# Mutating a minibinder against a GerMN domain-containing protein

The target is a GerMN domain-containing protein from Alphaproteobacteria.

Target sequence: MITLCVAGNGHAHRFYASFTQIELQPTKGTIEVIHRIFTHDIEDLLMRYRGSDGELSDEVIESFLKDYIVQAFAIYSPDGNMIPLNWIAVEVTLDNIFVYQEAPLQEGQETLIIADRILQDLFDDQSNTVNLKLDGKVKSHTFQKDSKMYQISFNGRTGDYPFEN

Starting binder: MVGFVSEKEYEKLSDDEKEKIDKLKELFKELPGHTVEFDENLDPEEFLEILKKVADGKGNKKDMQIVMYYLSMATLDELKEFLKEI

Here is the predicted structure of the unmutated complex.
């Protein structure tokens, strides 16, 4: 009733978002990555690529996400070399999907170049927030469609990655 | 793990909660293209002061990123408690 009186069309007030935590852990020697993606958005993405067939098991979702995340999200060292991320796990819940990835951290590495296009092939207004964490400090950057790769550094330059230009 | 509201979670919110979430979402449209640094170890009172400032439309980009960070980590129940403060 009030919803019918509101000028919004539902989609006008929706927040299309993903959230990625990247933690640099020098004591463990690891880069730990966690993506949080809304389950419904992944269901929509699967239906776009596979049609309207309604049976979506966790195994189908995981298999799809392994291929999709590799193409949509990447990190690089400051010299421009891609850092391969190891798939650790996926957790599918009613409302959220959590993807866990990991890579070795080189000594003294405090800079990453980040590419994040998660769900930007489905939603023009998709907003992807990346939180890079080191030693209790957070540097947070939000990507939108057509954002450049972005360098985040705790000991150097933070900004658009110029080599992509 | 914690998060900000999905479409399904949003539909479960009260009208008042929806209004507050819609207001925050509108403010967060200004975040792309910016990078902010902050200390992860904010105490709860500091966070609530920042949250209220942002909700009143008086927060800068850093304030908004801090709010986004903590809301993205919140469970739905935690989010509802934060919404009561604004």
């Amino acid at each position: 009733m009030i919803t019918l009186c509101v000028a919004g069309n539902g989609h006008a007030h929706r927040f299309y978002a993903s959230f990625t935590q990247i933690e640099l852990q020098p004591t463990k020697g690891t880069i730990e990555v966690i993506h949080r993606i809304f389950t419904h958005d992944i269901e929509d993405l699967l239906m776009r690529y596979r049609g309207s067939d309604g049976e979506l098991s966790d195994e189908v979702i995981e298999s799809f996400l392994k291929d999709y995340i590799v193409q949509a999200f990447a990190i690089y060292s400051p010299d421009g070399n891609m850092i391969p991320l190891n798939w650790i796990a996926v957790e599918v819940t009613l409302d959220n999907i959590f993807v866990y990835q990991e890579a070795p951290l080189q000594e003294g590495q405090e800079t990453l170049i980040i590419a994040d296009r998660i769900l930007q092939d489905l939603f023009d207004d998709q907003s992807n927030t990346v939180n890079l964490k080191l030693d209790g400090k957070v540097k947070s950057h939000t990507f939108q469609k057509d954002s450049k790769m972005y360098q985040i550094s705790f000991n150097g330059r933070t900004g658009d990655y110029p080599f992509e230009n | 793990m914690v998060g900000f509201v999905s479409e399904k979670e949003y539909e479960k919110l009260s009208d008042d909660e929806k209004e507050k979430i819609d207001k925050l979402k509108e403010l967060f449209k200004e975040l792309p293209g910016h990078t902010v640094e902050f200390d992860e170890n904010l105490d709860p009172e500091e966070f609530l002061e920042i949250l209220k400032k942002v909700a009143d439309g008086k927060g800068n980009k850093k304030d908004m990123q801090i709010v986004m960070y903590y809301l993205s980590m919140a469970t739905l129940d935690e989010l509802k408690e934060f919404l009561k403060e604004i």

Every structure and effect on binding here comes from a computer model's assessment of the interface, and none is measured.

## The loops and the start of the strand

Would the binder mutation P32->L be expected to raise or lower binding? Neither, most likely. In the loop before the binder's strand, leucine rests against target T142 and Q144, just as proline does. The starting design remains the baseline, the best so far, on which the next variant is built.

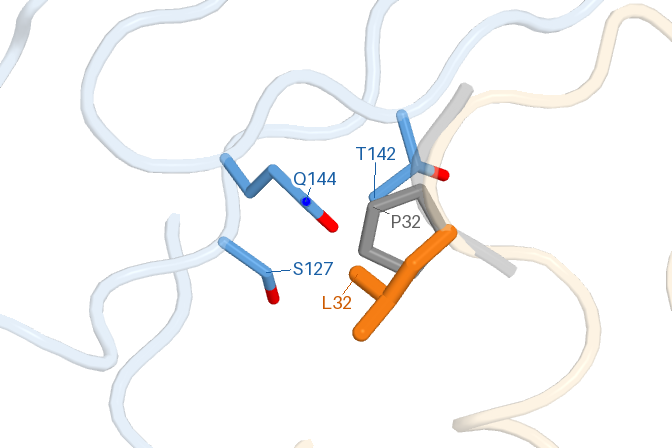
P32->L beside target S127, T142 and Q144, with the old side chain gray, the new one orange and target residues blue. Here and below, any dashes link polar atoms that lie close in one sampled model; some don't hold up in repeat predictions, and the text doesn't count them.

Does the pair V2->F and V5->M qualify as an improvement? It doesn't; predicted binding is flat. In the binder's opening loop, phenylalanine settles against target F98, which valine only grazes, while position 5 stays at the fringe. An added contact need not bring a gain.

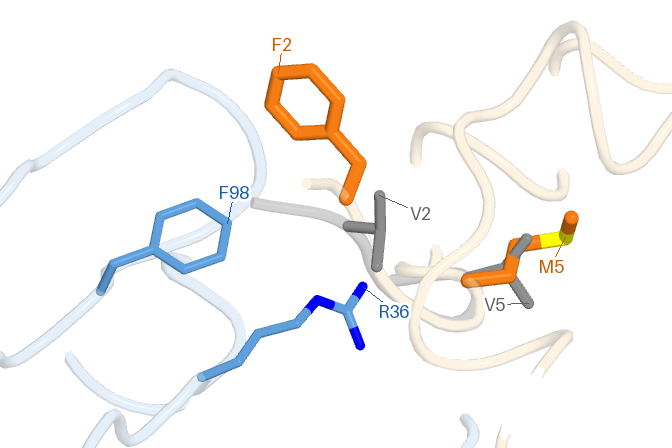
V2->F and V5->M with target R36 and F98.

Is E7->Q with G33->Y bad news? Yes, modelled binding suffers. In the binder's first helix, glutamine trades a salt bridge with target R14 for a hydrogen bond to its backbone. On the strand, tyrosine reaches target Q144 but loses glycine's backbone bond to target T142. Either loss could be responsible.

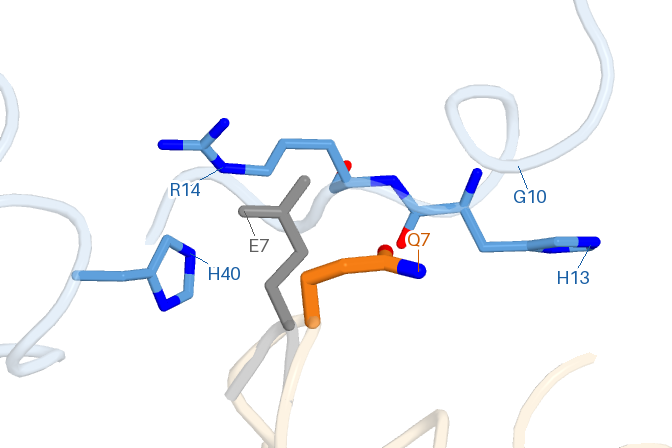
E7->Q with target G10, H13, R14 and H40.

Is M1->G likely to gain or lose affinity? It is predicted to gain, and joins the baseline. Both residues only skim the target from the tip of the chain, but binder S6 now meets target D95, while binder K25 and K29 engage target H13 and F15. Removing the side chain may let the surrounding region settle closer.

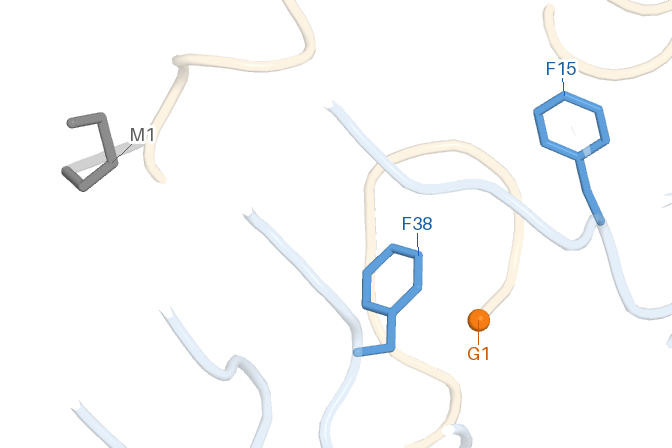
M1->G near target F15 and F38, with the old binder overlaid on the new pose.

## The fourth helix and the loops

Should M68->K raise or lower binding relative to the baseline? Lower it sharply, the prediction says. In the binder's fourth helix, methionine lies against target F19 and T129. Lysine leaves that aromatic ring and hydrogen-bonds to target T129 and T142, while binder G33 loses its backbone bond to the latter. A charge here probably suits the hydrophobic patch poorly and disturbs the nearby strand pairing.

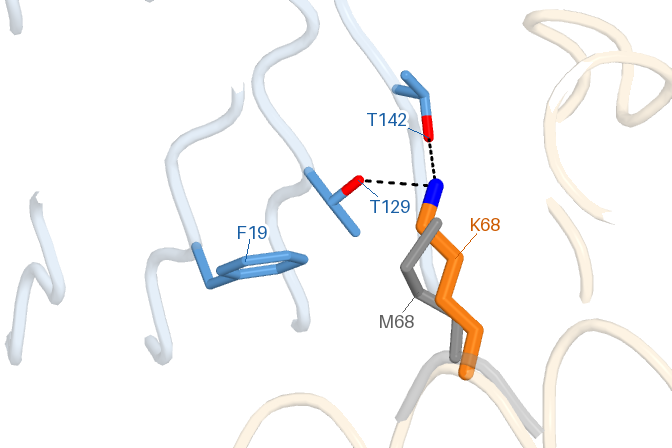
M68->K with target F19, T129 and T142.

If only improvements make the cut, does P32->I? It does; computed binding goes up, and the mutation is kept. This loop residue holds on to target Q144 but lets go of T142, and binder K25 comes off target F15. The contacts don't explain the gain, or why leucine brings none on the earlier baseline.

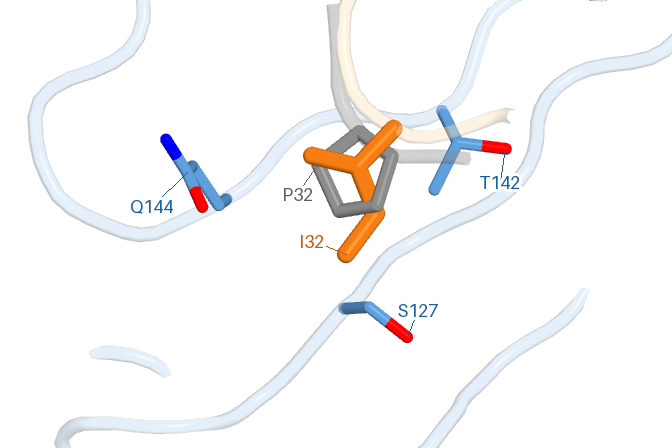
P32->I with target S127, T142 and Q144.

Do G1->I and M68->N together spell trouble? Yes, predicted binding drops. By now binder G1 has a backbone hydrogen bond to target F15, which isoleucine exchanges for side-chain contact. The shorter, polar asparagine hardly reaches target T129, where methionine rests. Both changes fit the earlier results at these positions, but their effects can't be separated.

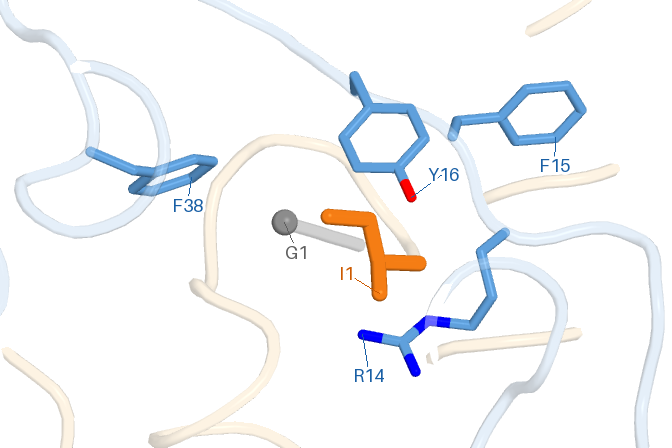
G1->I near target R14, F15, Y16 and F38, with the old binder overlaid on the new pose.

Does affinity stand to rise or fall with K29->E and M73->Q? It is expected to rise, and both enter the baseline. Position 29, in the binder's second helix, has no lasting target contact before or after, and position 73, in the fourth, only brushes target Q21. The contacts offer no explanation, and neither mutation can take sole credit.

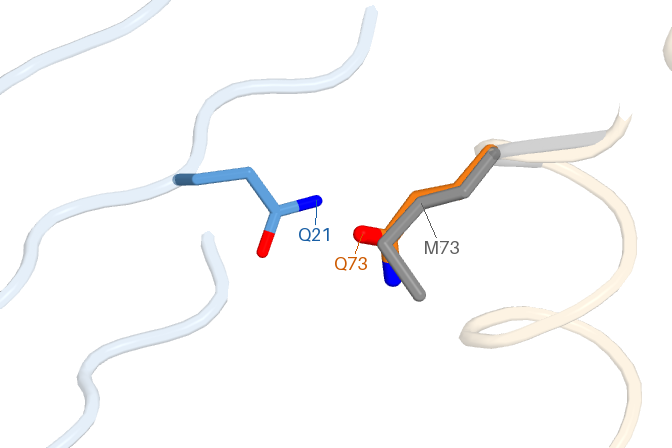
M73->Q beside target Q21.

## The strand and the opening loop

Would F38->L strengthen or weaken binding? Weaken it greatly, according to the model. On the binder's strand, leucine keeps both the backbone bond and the side-chain contact with target V138. Elsewhere, binder H34 and Y69 lose hydrogen bonds to target H141 and K133. The larger, flat ring may help position the wider interface.

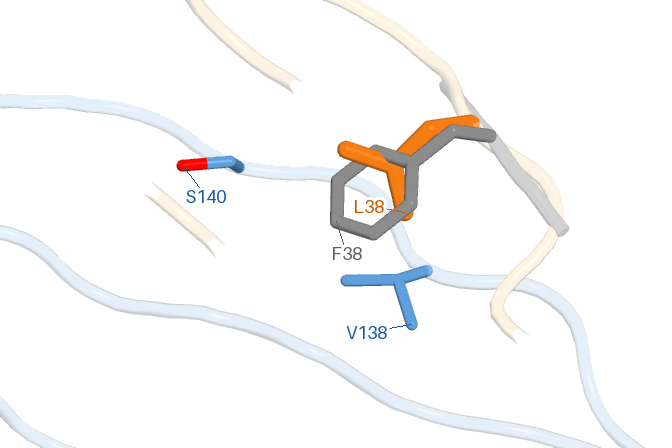
Binder F38->L with target V138 and S140.

Does S6->Q earn a place in the design? It doesn't; modelled binding goes down. Like serine, glutamine hydrogen-bonds to target D95, and it also reaches target F38, T39 and H40. However, the loop's backbone bonds rearrange, and binder E7 and Y10 lose their packing against target R14 and A12. The longer side chain may gain its contacts at its neighbors' expense.

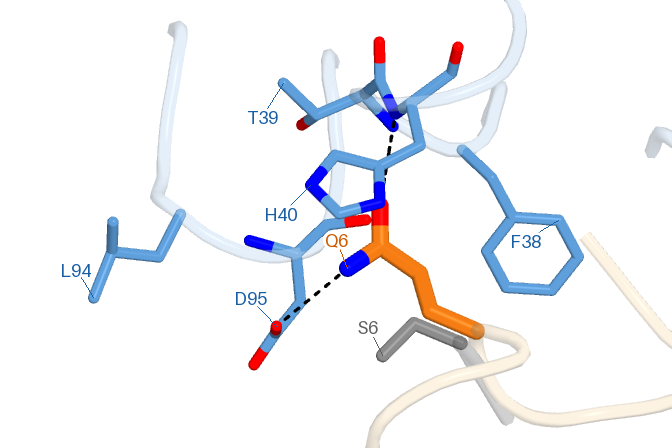
S6->Q with target F38, T39, H40, L94 and D95.

Is T35->S bad for binding? Yes, the prediction worsens. From the binder's strand, threonine hydrogen-bonds to target H141 and Y150 and nestles against target Y150 and T158. Of these, serine keeps only the Y150 packing. It bonds instead to the backbone of target S140, which loses its bond to binder V36. Threonine's methyl group plausibly fills space and aims the hydroxyl.

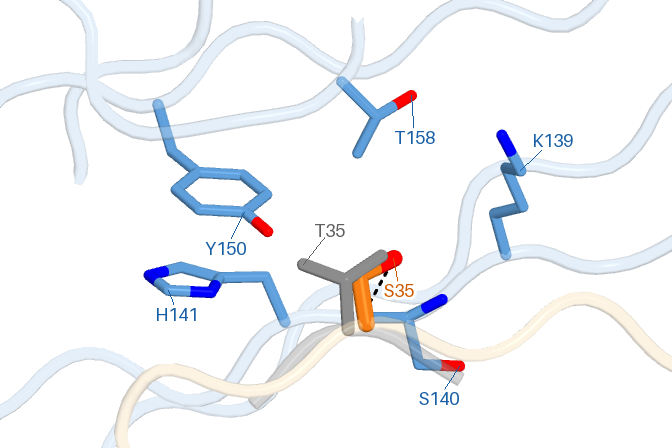
T35->S with target K139, S140, H141, Y150 and T158.

Is V36->I likely to gain or lose affinity? Likely neither; predicted affinity holds. This strand position pairs with target S140 through its backbone, and isoleucine, branched and strand-friendly like valine, preserves that bond.

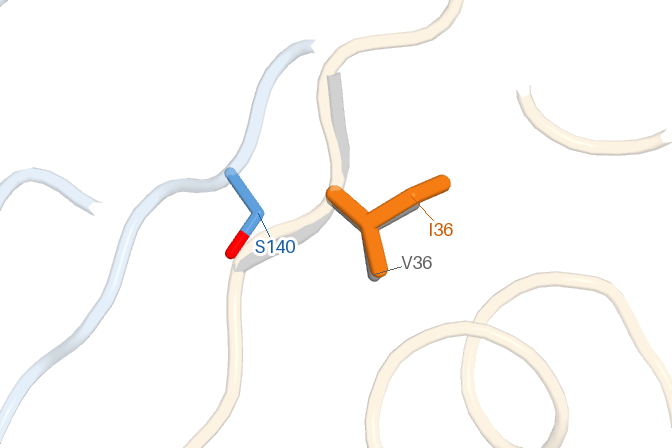
V36->I beside target S140.

Which way should F38->N move binding? Steeply down, in the model. Asparagine loses phenylalanine's packing and backbone bond with target V138, and more distant contacts go too, including binder F4's bond to target R36. Together with the leucine result, this suggests that the position needs a large aromatic side chain.

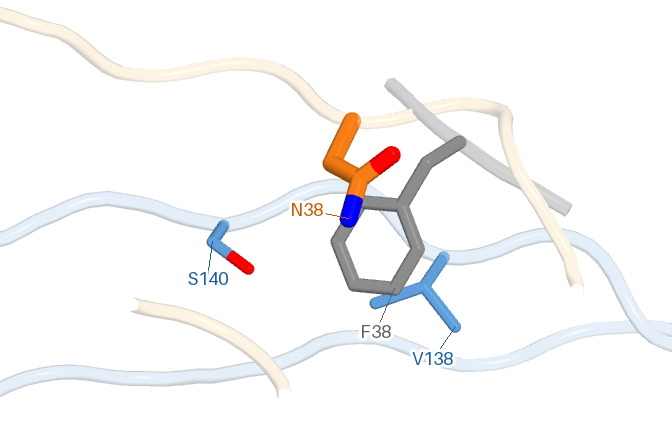
Binder F38->N with target V138 and S140.

## The rim of the interface and the strand's ends

On a budget that covers only gains, does V2->I with K52->R qualify? No, computed binding stays level. Binder position 2 still only skims target R14 and F15, and position 52, in the third helix, makes no stable contact either way. The opening loop picks up backbone bonds to target F15 and D41 and binder Y10 leaves target A12, with no clear net effect.

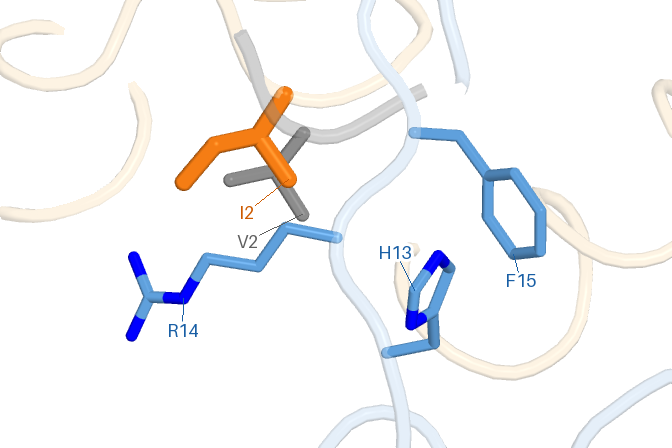
V2->I with target H13, R14 and F15.

Are E29->R and H34->Q bad news together? No, the predicted news is neutral. Arginine scarcely reaches target F15, while glutamine keeps histidine's bond to target H141. That bond uses the binder's backbone, which may be why the swap is tolerated.

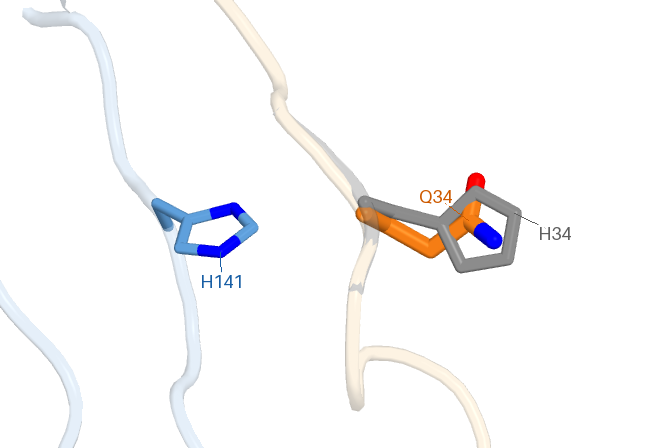
H34->Q beside target H141.

Would D15->A add affinity or cost it? Neither is expected. Both side chains at this spot in the binder's second helix lack a steady target partner, and the loss of binder E7's packing against target R14 appears to matter little.

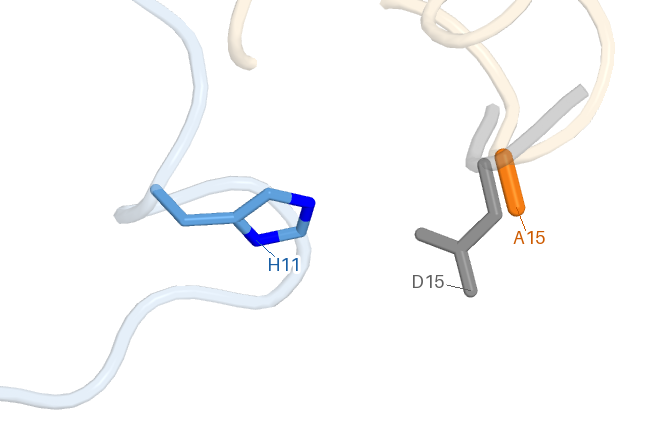
D15->A with target H11.

Would D39->K raise or lower binding against the baseline? Most likely lower it, by the model's estimate. Aspartate, on the binder's strand, lightly touches target G136 and K137, and lysine grazes only the former. Such faint contacts don't settle the cause, though a new positive charge near target K137 could be repelled.

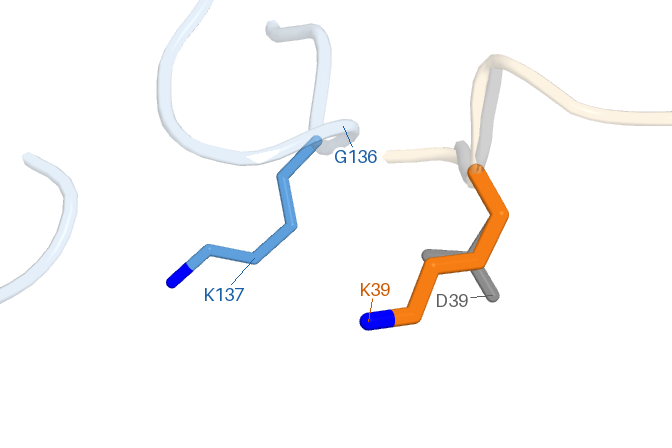
D39->K with target G136 and K137.

## The whole interface

The best design carries M1->G, K29->E, P32->I and M73->Q. It is predicted to bind far better than the start, with a confidently modelled interface.

Final binder: GVGFVSEKEYEKLSDDEKEKIDKLKELFEELIGHTVEFDENLDPEEFLEILKKVADGKGNKKDMQIVMYYLSQATLDELKEFLKEI

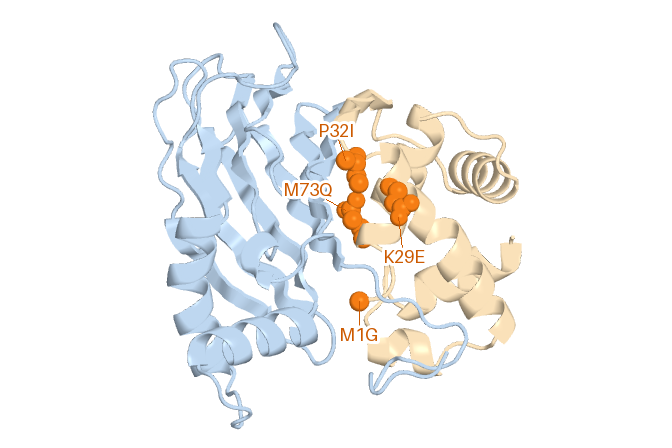
The final complex, with the target pale blue, the binder pale orange and side chains that differ from the start as orange spheres.

The predictions favor a binder strand and adjoining loop whose backbone, at G33, V36, F38 and E40, pairs with target T142, S140, V138 and G136. Along that strand they prefer threonine at 35 and, strongly, phenylalanine at 38, while tolerating glutamine at 34 and isoleucine at 36. Acidic binder residues E7, E37 and E40 form salt bridges with target R14, K139 and K133, though none is tested alone. Binder F28 and Y69 add aromatic packing, also untested.

The modelled gains come from the margins of the interface: glycine at binder position 1, isoleucine at 32, and E29 with Q73 as a pair. At 68, methionine fares best of the residues tried. The predictions argue against lysine at binder positions 39 or 68, a longer side chain like glutamine at 6, and smaller ones at 35 or 38. They also favor keeping the strand's backbone pairing intact, since every variant that breaks it fares worse, even when it adds contacts elsewhere.